Scientist: The target is an ECF-subfamily RNA polymerase sigma-70 factor from Oscillospiraceae.

Target sequence: MKESELVARLQAGDATALKAVVYQYGGYVYTIVKAVLGGRMAEEDVEEVAADAFANLWRVAERLDGRPGGLKAYLAATARNLSRNKLRRFTPGLPLEEGVQDPELDTPAAQLEAREQTQLLREALDELEELDREILVRHYYFYQRVNEIAQLLGLNENTVKSRLLRGRKALQKKLAERGIDHIEAV

Starting minibinder: SRSRRRRRRFMRAIIRSGSPAGPFLLRLYASKDPSARILFYFFVRRFSETGSLEAVERLARPFYIPPQ

Every structure and change in binding here is computed from predicted interfaces, not measured.

The first trial changes the binder's S to F at position 35. What happens?

Colleague: It is a much poorer predicted binder. S35, in the binder's third helix, hydrogen-bonds to the backbone of target V22 and rests against Y23. Phenylalanine touches target L18, K19, V22 and Y23, but cannot make that bond, and the binder moves. Extra hydrophobic contact apparently doesn't make up for losing a small polar side chain here.

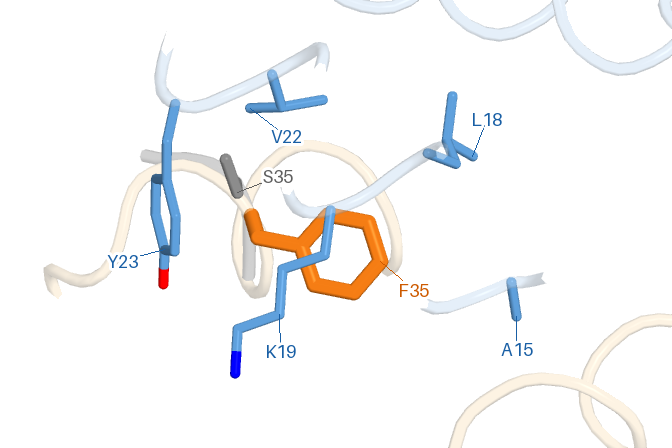
S to F at position 35 near target L18, K19, V22 and Y23, with the old side chain gray, the new one orange and target residues blue. The close-ups each come from a single predicted structure, whose polar contacts are dashed; the text goes by what most predictions agree on, which may be fewer bonds.

Scientist: Back on the starting design, what about L to E at position 28, D to A at 33 and R to K at 37?

Colleague: That is a large predicted loss, with no reliable placement of the binder. Originally, L28 and D33 only graze target Y23, while R37 forms a salt bridge with target E47. Lysine keeps the charge with less reach, but the three mutations can't be judged separately.

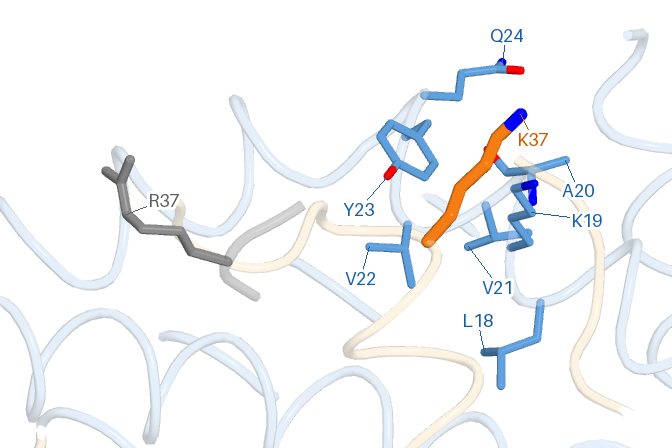
R to K at position 37, shown with target residues L18 through Q24.

Scientist: And A to V at position 36?

Colleague: Predicted binding is essentially unchanged, so the starting design stays. Both side chains lie against target Y23. The binder settles differently, and its S35 bonds to the backbone of target G27 instead of V22. The site seems to accept a slightly larger hydrophobic group without rewarding it.

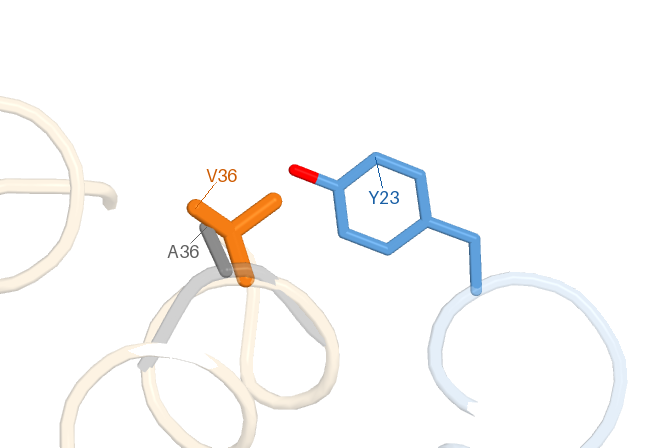
A to V at position 36 beside target Y23.

Scientist: How does P to R at position 34 fare?

Colleague: It outperforms the starting design in silico and becomes the current lead. Arginine keeps proline's contact with target Y30, and a rearrangement brings binder S35 and I38 against target V22. A long, flexible side chain may let this end of the third helix seat better, and its positive charge should suit the acidic surface nearby.

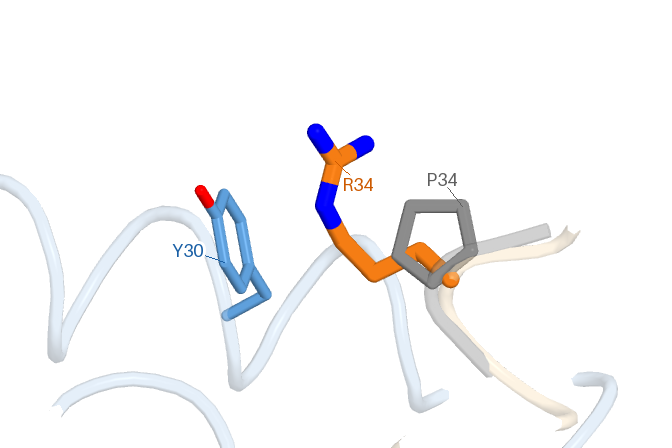
P to R at position 34 beside target Y30.

Scientist: With R34 in place, what does S to L at position 35 do?

Colleague: The variant is predicted to bind more weakly. Leucine touches target G26, giving up serine's contacts with V22 and Y23 and the backbone hydrogen bond. The binder also repositions, and its S3 loses hold of target E44 and D45. As with phenylalanine, a bulky nonpolar group seems a poor substitute.

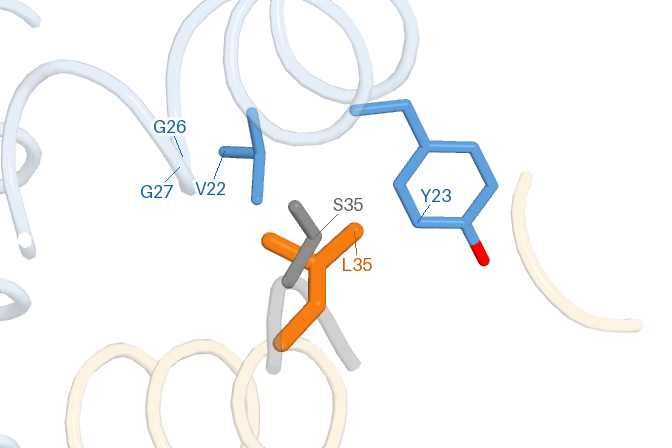
S to L at position 35 with target V22, Y23, G26 and G27.

Scientist: What about R to P at position 45?

Colleague: That is predicted to destabilize the complex severely. Binder R45 forms a salt bridge with target D52 and leans on A55, whereas proline merely brushes E48. Binder R46 picks up D52, but that is not enough. Proline also lacks the backbone NH that a helix needs, so distortion of the third helix may add to the cost.

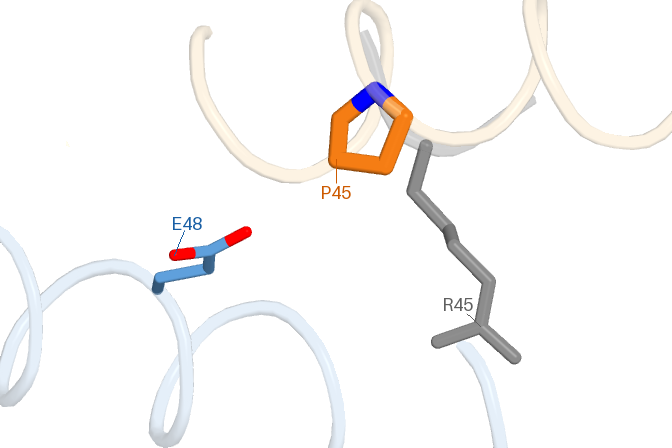
R to P at position 45 near target E48.

Scientist: Suppose we combine S to L at position 35, Y to F at 41 and L to I at 59.

Colleague: The combination underperforms the current lead in silico. Binder F41 still lies along target E44, E47 and E48, minus tyrosine's hydrogen bond to E44, and I59 keeps the contact with target W58. L35 again lacks the bond to target V22. Since leucine alone gives a similar predicted loss, it is the likeliest cause.

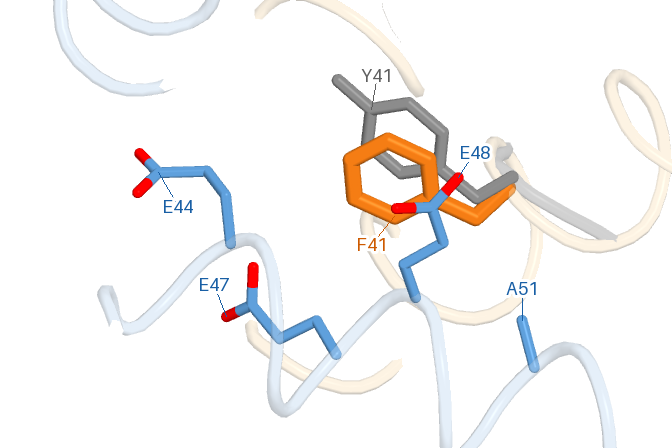
Y to F at position 41 with target E44, E47, E48 and A51.

Scientist: Next is R to Y at position 37.

Colleague: The result is a far poorer predicted binder. Tyrosine still touches target E47, but a neutral ring cannot replace arginine's salt bridge. The binder moves, and its F63 loses a backbone hydrogen bond to target K19. This suggests that position 37 needs to pair with the acid as well as touch it.

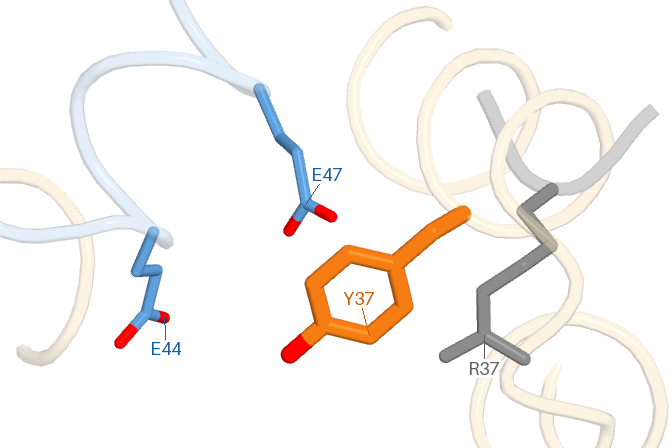
R to Y at position 37 near target E44 and E47.

Scientist: What does Y to F at position 41 do by itself?

Colleague: It comes out about level in silico, and the current lead is kept. The ring stays against target E44, E47 and E48. The hydroxyl's bond to E44 disappears and binder S3 loses contacts, while binder Y29 gains a bond to E44. The ring appears to matter more than its hydroxyl.

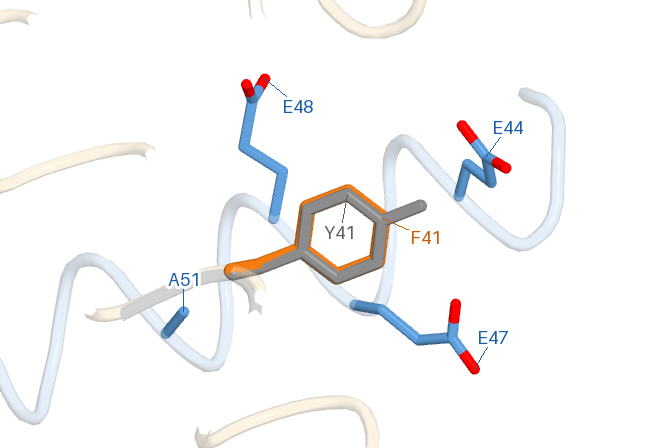
Y to F at position 41 alongside target E44, E47, E48 and A51.

Scientist: How about R to D at position 34, L to F at 39 and F to Q at 63?

Colleague: Together they give a large predicted loss, and the model finds no convincing complex. In the current lead, R34 meets target Y30, L39 meets V22, and F63 rests on A15 and K19. Aspartate puts negative charge near an acidic surface, phenylalanine adds bulk, and glutamine removes an aromatic ring. Any of these could contribute.

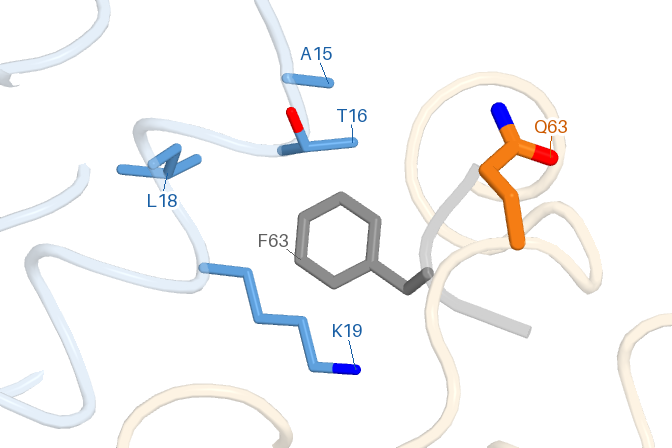
F to Q at position 63 with target A15, T16, L18 and K19.

Scientist: Now take S to T at position 3, Y to F at 41 and P to F at 67.

Colleague: This set is predicted to bind more tightly and becomes the current lead. In the binder's first helix, T3 keeps serine's hydrogen bonds to target D45 and E48 and fits more closely against D45. F41 keeps the ring contacts. In the binder's tail, P67 has no lasting contact, but F67 reaches target L164 and L165, a natural match for a hydrophobic ring.

Elsewhere, binder R8 pairs with target E113, I15 meets I180, and the backbone of P20 bonds to Y140. The broader interface plausibly explains the predicted gain. F41 alone is neutral, but nothing separates the contributions of T3 and F67.

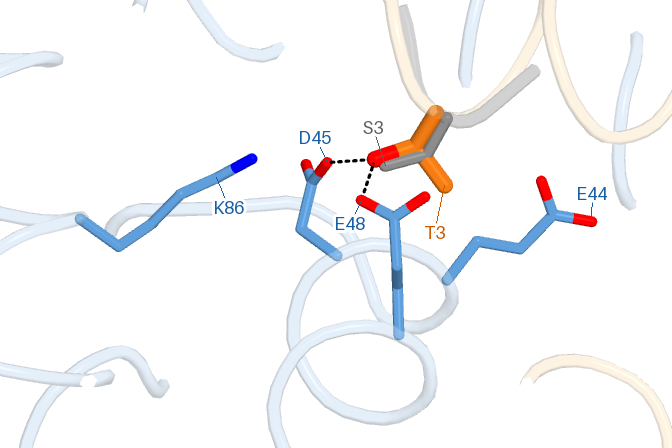
S to T at position 3 with target E44, D45, E48 and K86.

Scientist: On this design, what happens with S to L at position 35?

Colleague: It underperforms by a wide margin in silico. Leucine touches target Y23 and G26 but loses V22 and its backbone bond. Farther away, binder P20 and P23 lose their contacts with target Y140, so the disturbance seems to spread beyond the mutated site.

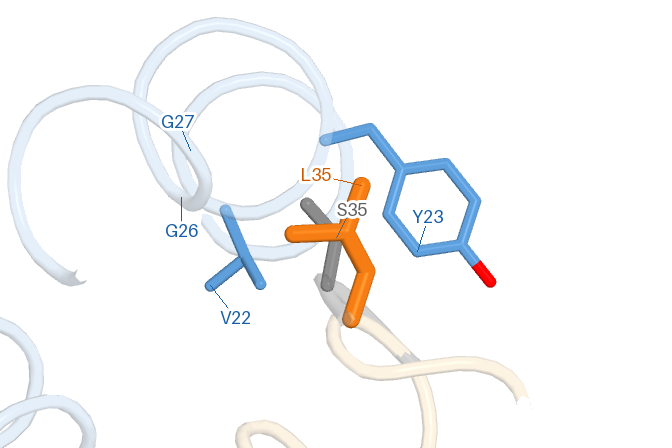
S to L at position 35 near target V22, Y23, G26 and G27.

Scientist: And S to L at position 35 together with A to K at 36 and F to L at 47?

Colleague: That variant is predicted to bind far more weakly. Binder L35 retains only target Y23, and K36 gives up alanine's contact with that ring. Binder position 47 has no consistent target contact either way. Leucine at 35 already does badly alone, so the effect of the other mutations is unclear.

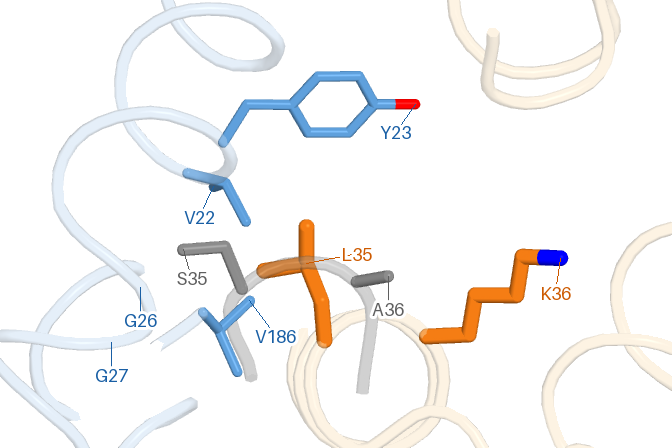
S to L at position 35 and A to K at 36, with target V22, Y23, G26 and G27.

Scientist: What about R to L at position 9, G to I at 18 and L to E at 28?

Colleague: They are predicted to destabilize the complex strongly, and the local contacts don't explain it well. Binder position 9 stays out of contact, position 18 only skims target R168 and Q172 before and after, and E28 even gains a hydrogen bond to target Y23. Binder P20 does lose its bond to target Y140. Replacing a flexible loop glycine or a hydrophobic helix residue might alter the binder's own shape.

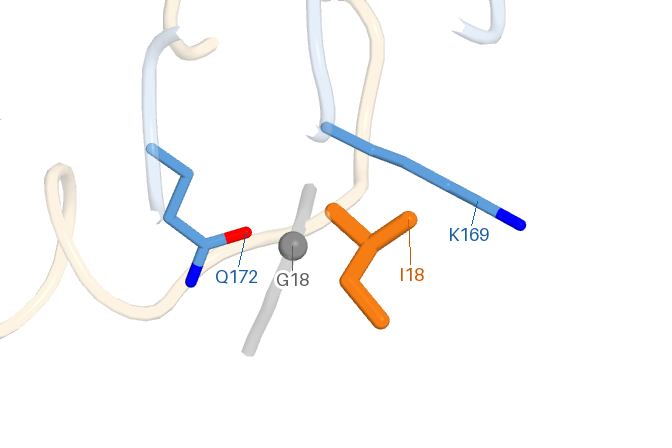
G to I at position 18 near target K169 and Q172.

Scientist: Consider R to T at position 6, R to M at 12 and L to M at 59.

Colleague: That makes a poorer predicted binder. R6 has a salt bridge with target E48, and R12 lies against target D181 and I183, but neither replacement holds a contact. M59 keeps target W58 and adds A15. Removing arginines from the first helix probably outweighs that addition, though these mutations aren't tested singly.

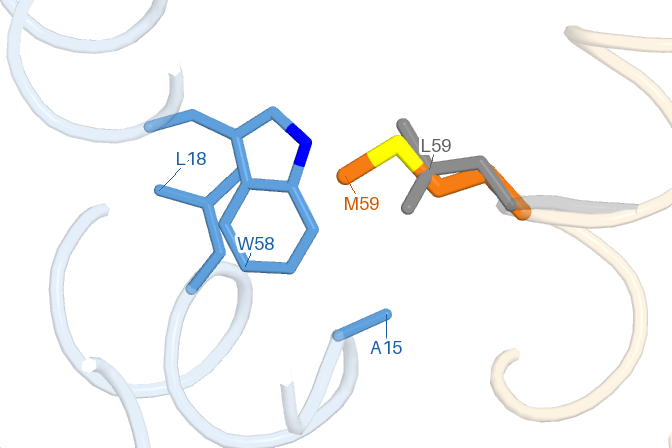
L to M at position 59 with target A15, L18 and W58.

Scientist: What comes of R to I at position 12, R to K at 37 and R to H at 45?

Colleague: The predicted loss is large. Binder I12 lets go of target D181 and I183. K37 touches target E47 without the salt bridge, despite its charge. H45 keeps target A55 but loses the salt bridge to D52 and a hydrogen bond to N56. Arginine's reach and broad charged tip seem to suit these sites, although the blame can't be divided.

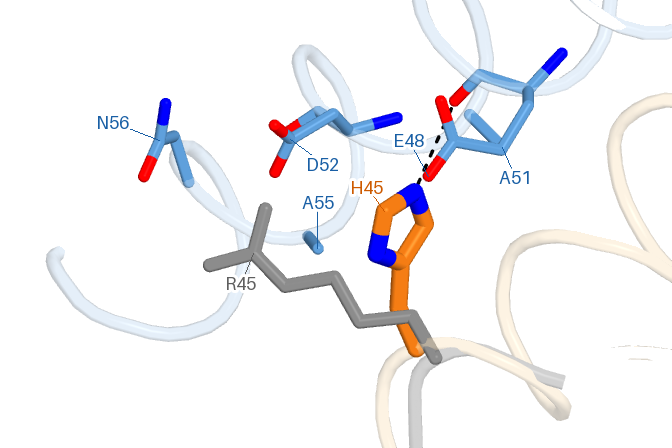
R to H at position 45 with target E48, A51, D52, A55 and N56.

Scientist: And P to V at position 20, D to M at 33 and R to Y at 37?

Colleague: This is a much poorer predicted binder, with no dependable binding arrangement. In the current lead, P20 bonds through its backbone to target Y140, D33 is marginal at Y23, and R37 pairs with E47. Tyrosine at 37 gives a large predicted loss alone and may be enough to explain this one.

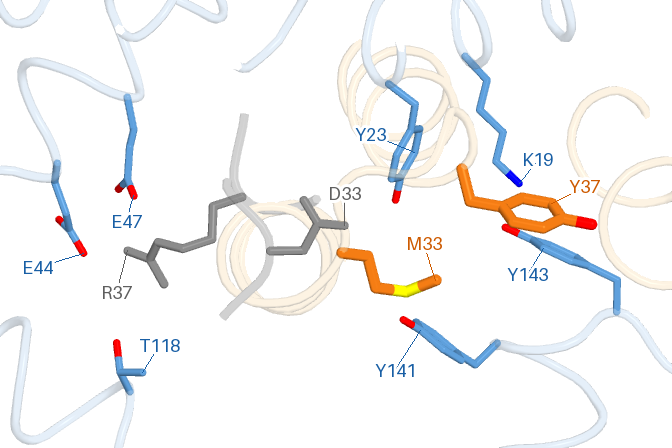
R to Y at position 37 and D to M at 33, with target K19, Y23, E44 and E47.

Scientist: Which design is best overall?

Colleague: It is the one carrying S to T at position 3, P to R at 34, Y to F at 41 and P to F at 67. It is a far better predicted binder than the starting design, and its interface is modelled with confidence.

Final sequence: SRTRRRRRRFMRAIIRSGSPAGPFLLRLYASKDRSARILFFFFVRRFSETGSLEAVERLARPFYIPFQ

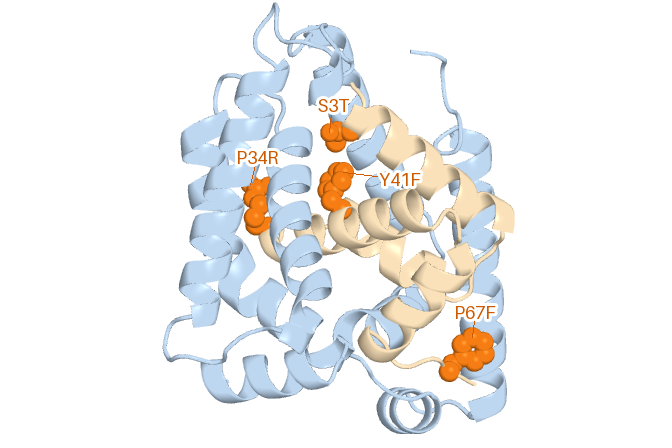
The final complex, with the target pale blue, the binder pale orange and side chains that differ from the start as orange spheres.

Scientist: So what does this target want from a binder?

Colleague: The predictions favor a helix that combines arginines with a hydrophobic core. In the final model, binder R34 pairs with target E43 and E47, R37 with E47, and R45 with D52. Between them, binder I38 and F42 cover target A50, A51, F54, A55 and W58, though neither is varied here. Position 35 favors a small serine that can bond to the target backbone. Position 36 accepts alanine or valine, and 41 accepts tyrosine or phenylalanine.

Around that core, the favored design has a hydroxyl at binder position 3 and arginines at 6, 7, 8 and 12 facing target acids. Binder P20, P23 and F24 meet target Y140, while hydrophobic L59, F63 and F67 reach target W58, A15 and the L164 and L165 patch, respectively. These assignments rest on modelled contacts and combined mutations, so they are less certain.

The predictions argue most clearly against bulky hydrophobic residues at binder position 35, tyrosine at 37 and proline at 45. More tentatively, they disfavor replacing the arginines that face the target's acids, even with lysine or histidine.